Mutating a minibinder against YihA/YsxC

A phenylalanine in a loop of our target, the ribosome biogenesis GTP-binding protein YihA/YsxC from Mycoplasmoides, meets the first helix of a 63-residue minibinder. All structures here are computed, and each mutation's effect is inferred from them rather than measured.

Target sequence: MARFIIAVTEVEQYPHHDLFECCLIGRSNVGKSSIINALAKSNIAYISKTPGRTQTTNFYDFESFWLIDLPGYGYAKVNSEKREQLTTIIDQYINNRAQLISVIHVCDINVLSKQDLEVKNYLITKFDNYLLVLNKIDKLSYSQQQKQLNLFVNKMNLPLSKILLVSAKKKEQTIKLLNIMKVWTKK

Starting binder: MTEEEREERYQREMRRKAWKRLVKQGLFFINYDGNYFVYDIKTEEKVASFDSFEDFMKYIERR

The two are predicted to dock like this:
Amino acid sequence: MARFIIAVTEVEQYPHHDLFECCLIGRSNVGKSSIINALAKSNIAYISKTPGRTQTTNFYDFESFWLIDLPGYGYAKVNSEKREQLTTIIDQYINNRAQLISVIHVCDINVLSKQDLEVKNYLITKFDNYLLVLNKIDKLSYSQQQKQLNLFVNKMNLPLSKILLVSAKKKEQTIKLLNIMKVWTKK
Amino acid sequence: MTEEEREERYQREMRRKAWKRLVKQGLFFINYDGNYFVYDIKTEEKVASFDSFEDFMKYIERR
């Protein structure tokens, strides 16, 4: 079953294995941990979280691929030096990890930010296997979800085929996300 | 897409192919900002290093 492997801060600490990788990237507090736990059908993300101010790249074994949880970007209560360290951690993984073939960009459906657009532009220049996941949909009606989806389509300049709405509480949506990652990482 | 972005995507794809080839030989590599370090998976000893993509790919092609 899916399991936590390691939390690292340096490229030299990255584990080796023979599977492809997919990563999660998003602002702090967009709900990446709940998505990971829903995909795993287990509370594995709590073990992967480091306490305090330490930000890590977390590696999870999903049997047919590995899922990599990157530190959240856009921390509101950190100084500029810490923000640069987080950007460096993300850039080092994205640019140096040969097994990484696909990226899941998690955003809050209720908050369209300029930083999310900048991250999207960064990622799509590097990966064909890009998916925007809109989380935190549970407080919105279906009509409100469609309105926000259209806003993201237009402002992020992405086709519908690159966007998926996800609730960690809705098994069909998390199964679909898992299957997309399995297809991308198929040997 | 710029020529730089096209080159970066090309190099990313080639690094992925290099990784697949090396793993079959019991090796792996780390790319650290254009510096490549090749290791034996079992011994964890460094077996080669290169300071350019071109030299790394020449090594891969010979393997």

Mutations are always in the binder. Each design is built on and compared with the working design, the best so far.

1. Problem: Binder Arg9, in the first helix, hydrogen-bonds to the backbone of target Ile124 and forms a salt bridge with target Asp128. Is Arg9→Tyr likely to strengthen binding? Solution: No, it probably weakens it. The binder is no longer placed with confidence. Tyrosine lacks the positive charge that pairs with aspartate, a likely reason to keep arginine.

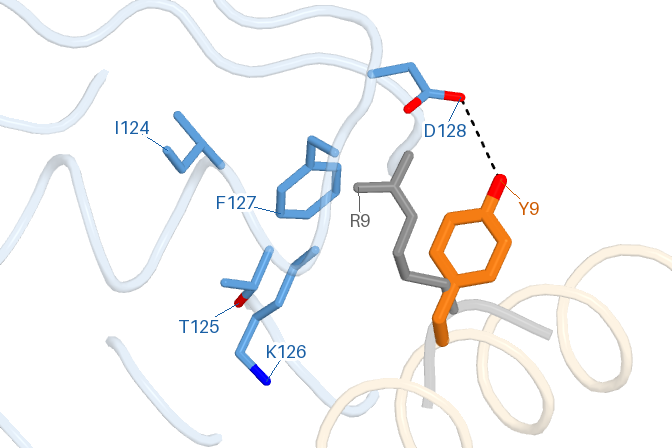
Arg9→Tyr beside target Ile124 to Asp128, with the old side chain gray, the new one orange and target residues blue. These views use one predicted model apiece and draw its polar contacts as dashes; the description keeps to bonds found in a majority of the models.

2. Problem: Binder Phe28, in the first strand, rests against target His16. Rate Phe28→Leu as positive, negative or null for predicted affinity. Solution: Negative, most likely. No reliable complex emerges, perhaps because leucine cannot offer the histidine a flat aromatic face. Phe28 stays.

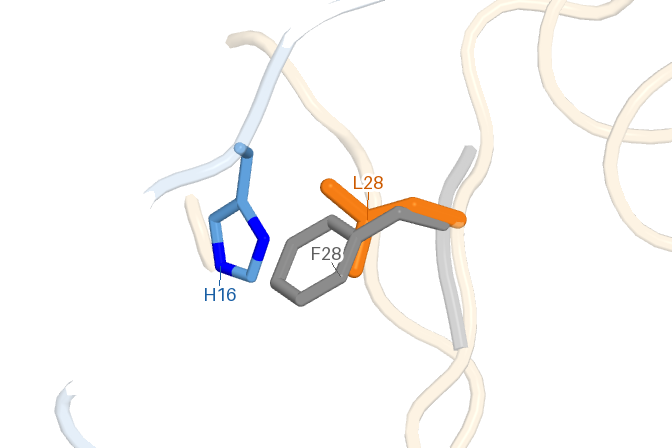
Phe28→Leu beside target His16.

3. Problem: Binder Val23, in the first helix, contacts target Asp18, while binder Phe28 meets target His16. Would ordering Val23→Leu/Phe28→Tyr give me a better predicted binder? Solution: Yes, and it becomes the working design. Both positions keep their partners, so the contacts do not explain the gain. Leucine reaches farther and tyrosine preserves the ring, but neither can be credited separately.

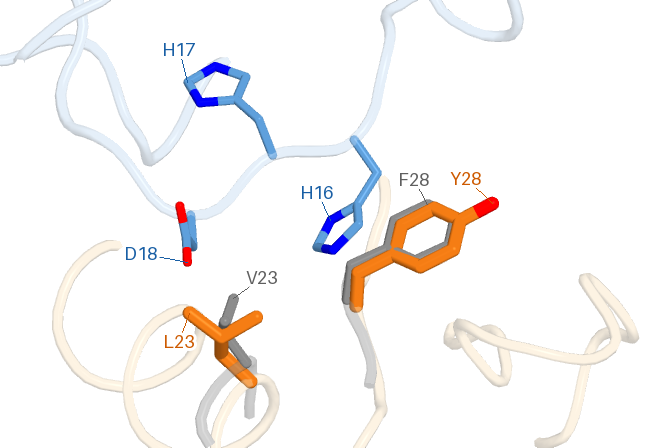
Val23→Leu/Phe28→Tyr with target His16, His17 and Asp18.

4. Problem: Binder Tyr32, in the first strand, lies against target Val11 and Gln92 and hydrogen-bonds to the latter. Does Tyr32→Phe reduce predicted binding? Solution: Yes, sharply, and the binder's position becomes uncertain. Only a hydroxyl is removed, which suggests that this spot needs a polar tip able to hydrogen-bond.

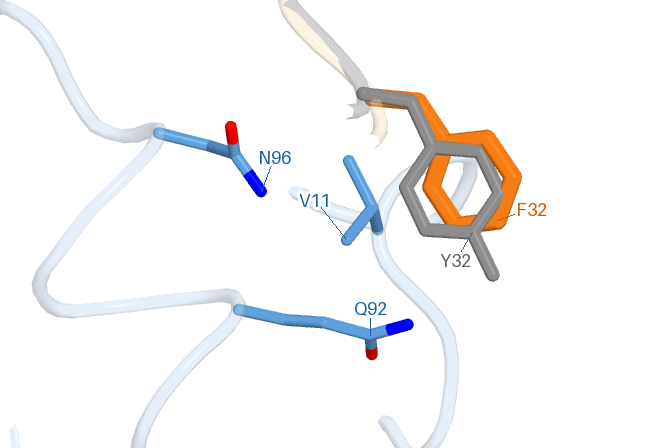
Tyr32→Phe laid onto the earlier design's pose, near target Val11, Gln92 and Asn96.

5. Problem: Binder Glu5, early in the first helix, touches target Thr125, and binder Ile30, in the first strand, contacts target Val11 and Glu12. Does Glu5→Arg/Ile30→Met strengthen modelled binding? Solution: No, it gets much weaker, with no dependable fit. Arginine reverses a charge near target Lys126, and methionine trades a branched side chain for a flexible one. Either could be responsible.

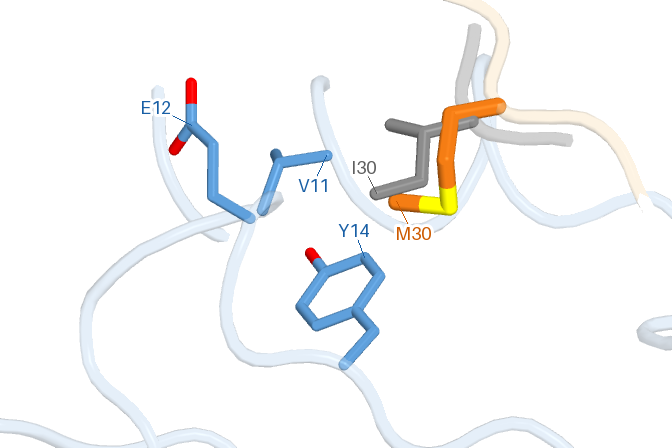
Ile30→Met with target Val11, Glu12 and Tyr14.

6. Problem: I only have budget for predicted improvements. Binder Tyr28 meets target His16, and binder Tyr32 contacts target Val11 and hydrogen-bonds to target Gln92. Does Tyr28→Leu/Tyr32→Trp qualify? Solution: It doesn't; expected binding falls steeply and the complex is unresolved. Leucine at 28 has already fared poorly alone, and bulky tryptophan may be unable to reproduce the hydroxyl's bond.

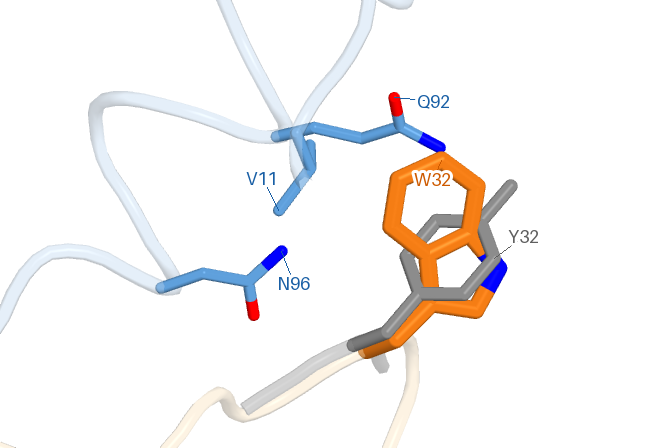
Tyr32→Trp with target Val11, Gln92 and Asn96.

7. Problem: Binder Asn31, in the first strand, touches and hydrogen-bonds to target Asn96, while binder Ile41, in a loop, contacts target His16. Is Asn31→Val/Ile41→Tyr likely to strengthen binding? Solution: No, it probably weakens it. Val31 still touches target Asn96 but loses the hydrogen bond. Tyr41 meets target His16, now joined by binder Glu44. Valine's branching or tyrosine's bulk may fit poorly, and the added contact does not compensate.

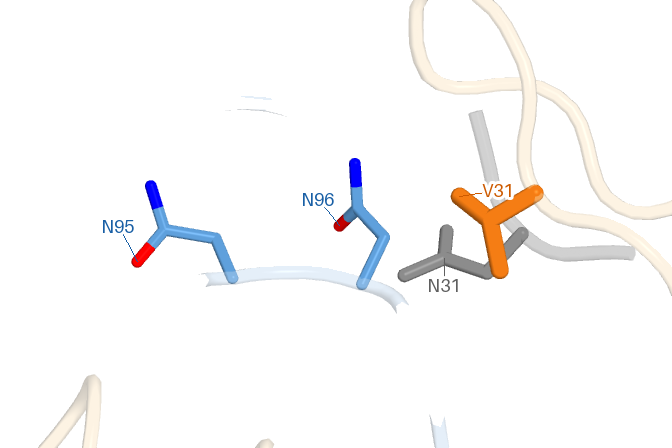
Asn31→Val with target Asn95 and Asn96.

8. Problem: Binder Glu8, in the first helix, lies along target Lys126 in a salt bridge, and binder Asn31 hydrogen-bonds to target Asn96. Rate Glu8→Asp/Asn31→Ala as positive, negative or null for predicted affinity. Solution: Positive, most likely, and both mutations enter the working design. Asp8 keeps the salt bridge, and Ala31 touches target Asn96 without the hydrogen bond. Binder Tyr32 now contacts and hydrogen-bonds to target Glu12, while binder Asp33 bonds to target Gln92. Shorter side chains may let the strand settle differently, though their separate contributions are unknown.

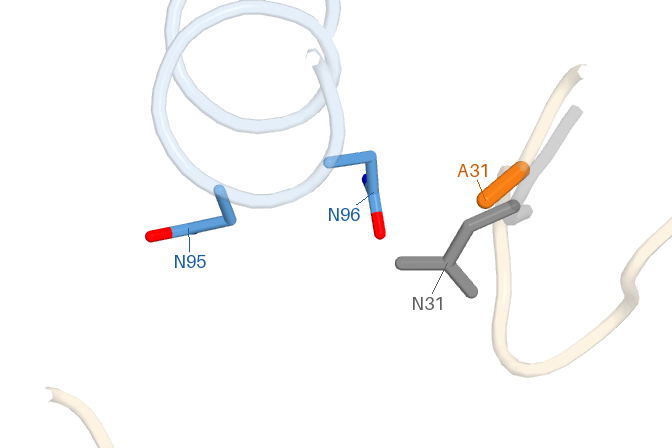
Asn31→Ala with target Asn95 and Asn96.

9. Problem: Binder Leu23 rests on target Asp18, and binder Ile41 on target His16. Would ordering Leu23→Gln/Ile41→Val give me a better predicted binder? Solution: No, a worse one. Both contacts persist, so the cause is unclear. One mutation adds polarity and the other removes a carbon, possibly thinning the nonpolar cover over this target loop.

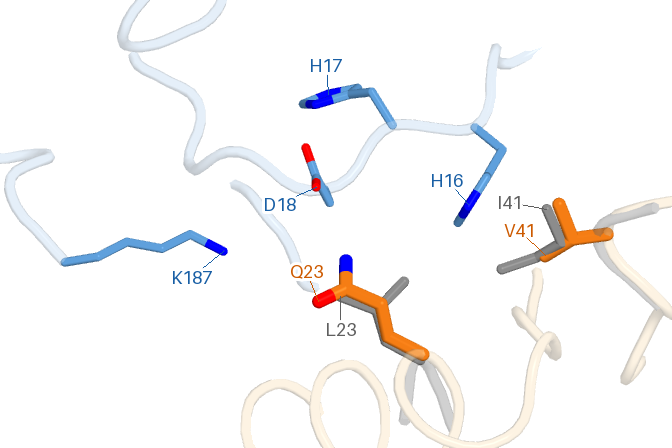
Leu23→Gln/Ile41→Val with target His16, His17, Asp18 and Lys187.

10. Problem: Binder Arg16, midway along the first helix, lies against target Phe20 and Ile101, and binder Ala31 touches target Asn96. Does Arg16→Asn/Ala31→Met reduce predicted binding? Solution: Yes, greatly, leaving no trustworthy arrangement. Asparagine lacks the long carbon stem with which arginine can cover nonpolar residues, and methionine may crowd the space alanine occupies.

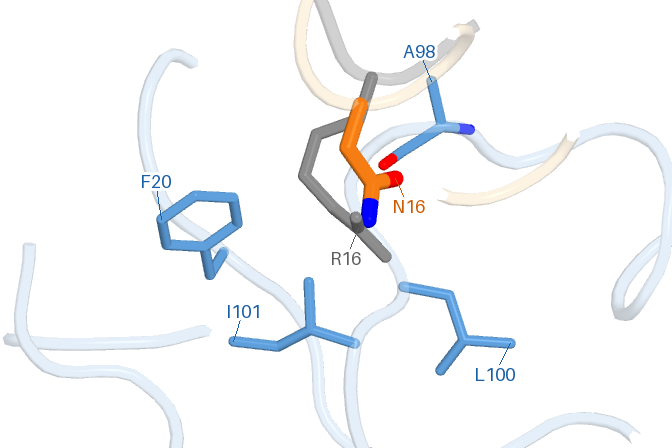
Arg16→Asn with target Phe20, Ala98, Leu100 and Ile101.

11. Problem: Binder Glu5 contacts target Thr125, and binder Ala31 sits against target Asn96. Does Glu5→Met/Ala31→Ile strengthen modelled binding? Solution: No, it gets far weaker, and the docking is uncertain. Valine, methionine and isoleucine at 31 have all appeared in poorer designs, hinting at little room for nonpolar bulk. Each came with another mutation, however, and losing Glu5's charge could matter here.

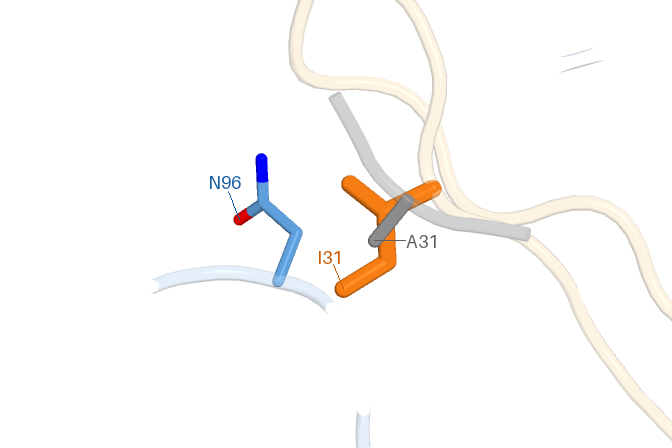
Ala31→Ile beside target Asn96.

12. Problem: Binder Trp19, in the first helix, spans target Asp18, Leu19, Phe20, Ala98 and Gln99, while binder Tyr28 meets target His16. If I can only pay for predicted gains, does Trp19→Met/Tyr28→Thr qualify? Solution: It doesn't; expected binding drops heavily and no convincing complex forms. Both aromatic side chains are gone, and their smaller replacements probably cannot cover the same surface.

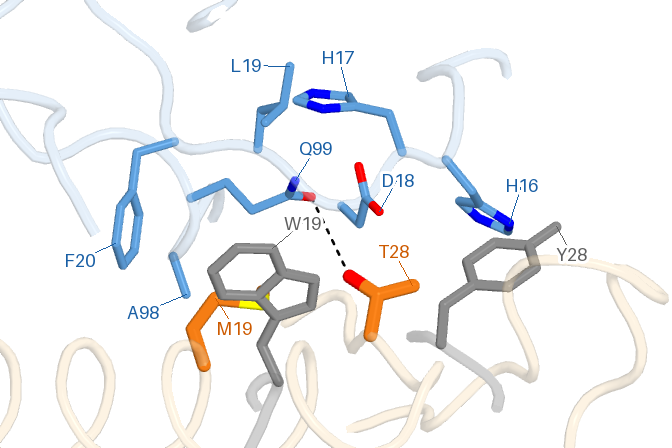
Trp19→Met/Tyr28→Thr with target His16 to Phe20, Ala98 and Gln99.

13. Problem: Binder Lys20, in the first helix, touches target Phe20, and binder Leu23 touches target Asp18. Is Lys20→Arg/Leu23→Val likely to strengthen binding? Solution: No, it probably weakens it. Arg20 keeps the phenylalanine contact but also reaches target Lys187, bringing positive charges together. Val23 only grazes target His16 and Asp18. Repulsion, lost reach or both could explain the decline.

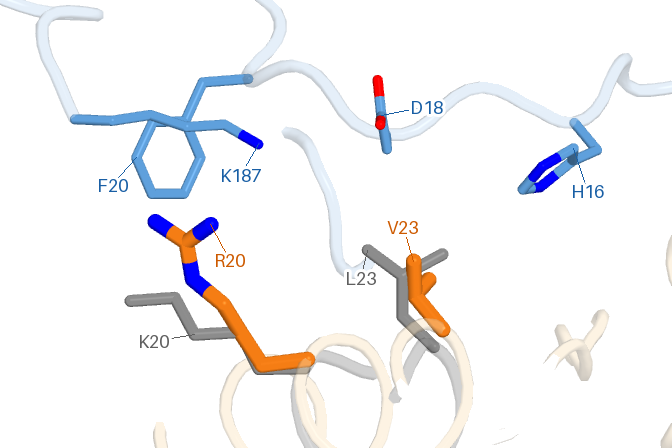
Lys20→Arg/Leu23→Val with target His16, Asp18, Phe20 and Lys187.

14. Problem: Binder Arg15, in the first helix, hydrogen-bonds to the backbone of target Asn95, and binder Ile41 contacts target His16. Rate Arg15→Glu/Ile41→Met as positive, negative or null for predicted affinity. Solution: Strongly negative, most likely, with the binder's placement in doubt. Glutamate cannot donate a hydrogen bond to a backbone carbonyl as arginine can, though methionine may share the blame.

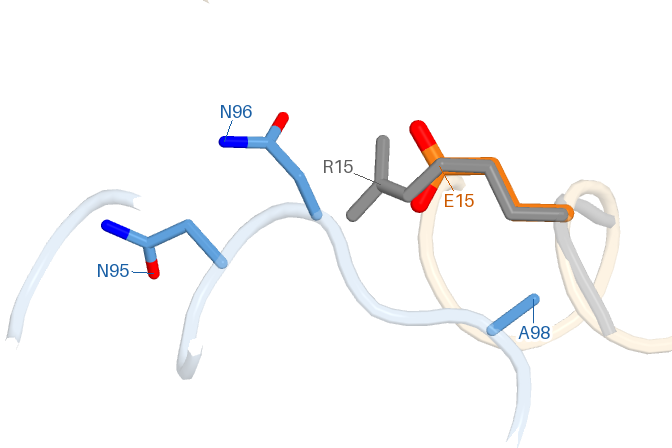
Arg15→Glu laid onto the earlier design's pose, near target Asn95, Asn96 and Ala98.

15. Problem: Binder Lys20 rests on target Phe20, and binder Ile30 on target Val11 and Glu12. Would ordering Lys20→Leu/Ile30→Met give me a better predicted binder? Solution: No, an equivalent one, so the working design stands. Leu20 still meets the phenylalanine, suggesting that a carbon surface suffices there. Met30 retains only target Glu12, and binder Tyr32 loses its hydrogen bond to that glutamate. Methionine's apparent tolerance casts suspicion on Glu5→Arg in design 5, although the surrounding sequence differs.

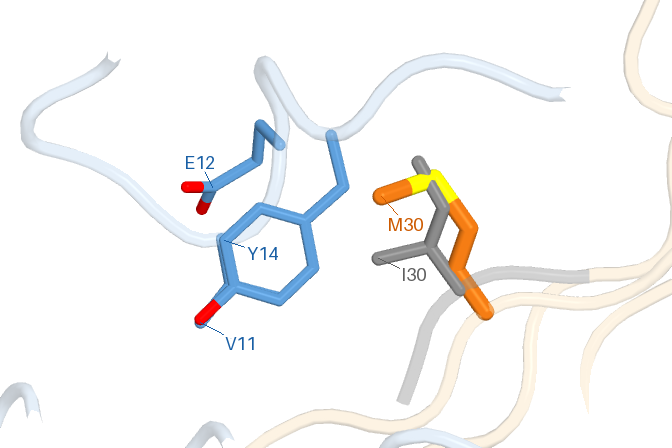
Ile30→Met with target Val11, Glu12 and Tyr14.

16. Problem: Binder Arg9 bonds to the backbone of target Ile124 and Thr125 and pairs with target Asp128. Binder Phe29, in the first strand, contacts target Ala98. Does Arg9→Met/Phe29→Glu reduce predicted binding? Solution: Yes, severely. Met9 merely brushes target Thr125 and Asp128, and Glu29 hardly reaches target Asn96 and Ala98. Binder Arg15 gains contact and a backbone hydrogen bond with target Asn96, apparently too little to replace a polar anchor and a nonpolar contact.

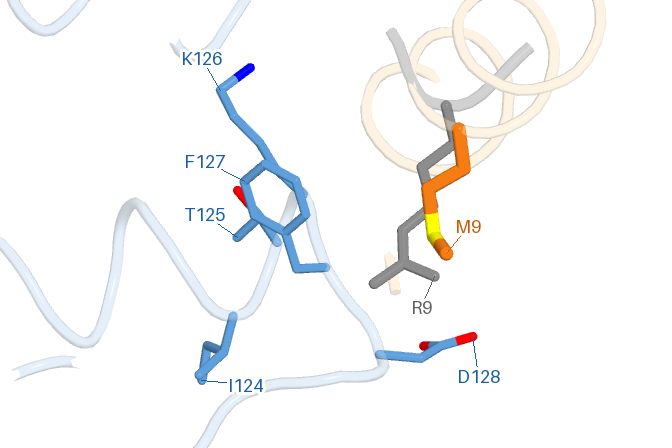
Arg9→Met beside target Ile124 to Asp128.

17. Problem: Binder Tyr32 lies against target Val11 and Glu12, hydrogen-bonding to the glutamate. Does Tyr32→Lys strengthen modelled binding? Solution: Yes, and this becomes the working design. Lys32 keeps those neighbors and forms salt bridges with target Glu10 and Glu12. Its carbon stem can stand in for the ring while its charged tip suits the acidic patch. Together with the phenylalanine and tryptophan designs, this suggests that the polar tip matters more than aromaticity.

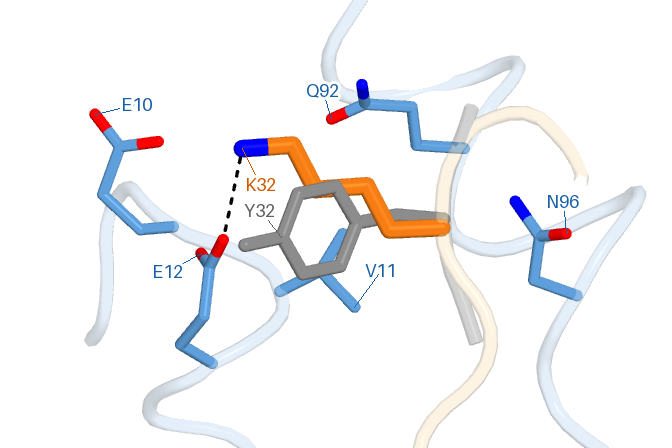
Tyr32→Lys with target Glu10, Val11, Glu12, Gln92 and Asn96.

18. Problem: Binder Arg9 bonds to target Ile124, Thr125 and Asp128, while binder Trp19 covers target Asp18 to Phe20, Ala98 and Gln99. With funds only for predicted improvements, does Arg9→Thr/Trp19→Asn qualify? Solution: It doesn't; expected binding falls a long way, and the binder has no well-defined position. Short, neutral side chains probably supply neither arginine's reach and charge nor tryptophan's broad face.

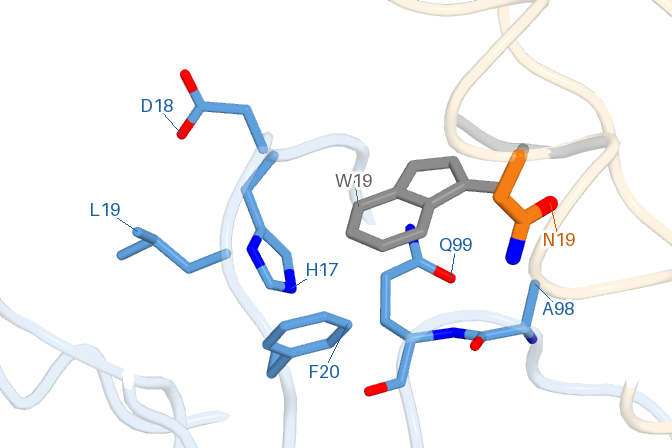
Trp19→Asn laid onto the earlier design's pose, near target His17 to Phe20, Ala98 and Gln99.

Design 17 is the best overall, carrying Glu8→Asp/Val23→Leu/Phe28→Tyr/Asn31→Ala/Tyr32→Lys. It is predicted to bind far better than the start, with a confidently modelled interface.

Final binder: MTEEEREDRYQREMRRKAWKRLLKQGLYFIAKDGNYFVYDIKTEEKVASFDSFEDFMKYIERR

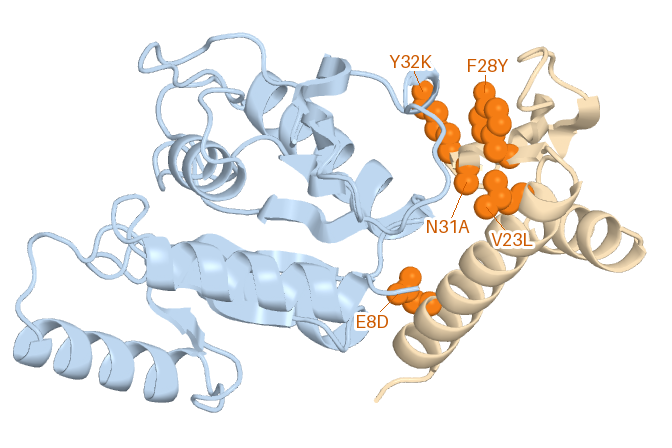
The final complex, with the target pale blue, the binder pale orange and side chains that differ from the start as orange spheres.

What does this target want? Along the binder's helix, the predictions favor Arg9 for target Asp128 and the nearby backbone, with acidic residues at 5 and 8 near target Thr125 and Lys126. They also favor keeping binder Arg15 for the backbone of target Asn95, and Arg16 and Trp19 for the surface around target Phe20, though these were only changed in pairs. Binder Arg12, which bonds to the backbone of target Ile94, is untested.

Elsewhere on the binder, the predictions favor Leu23 against target Asp18, an aromatic ring at 28 and Ile41 against target His16, Phe29 against target Ala98, and a small residue at 31 beside target Asn96. Lysine at 32, facing target Glu10 and Glu12, is the only gain traced to a single mutation. Binder positions 20 and 30 appear more forgiving.

The clearest things to avoid are replacing Arg9, removing the ring at 28 and leaving 32 without a polar tip. Paired mutations also caution against shrinking Trp19, adding nonpolar bulk at 31 and extending a positive charge toward target Lys187.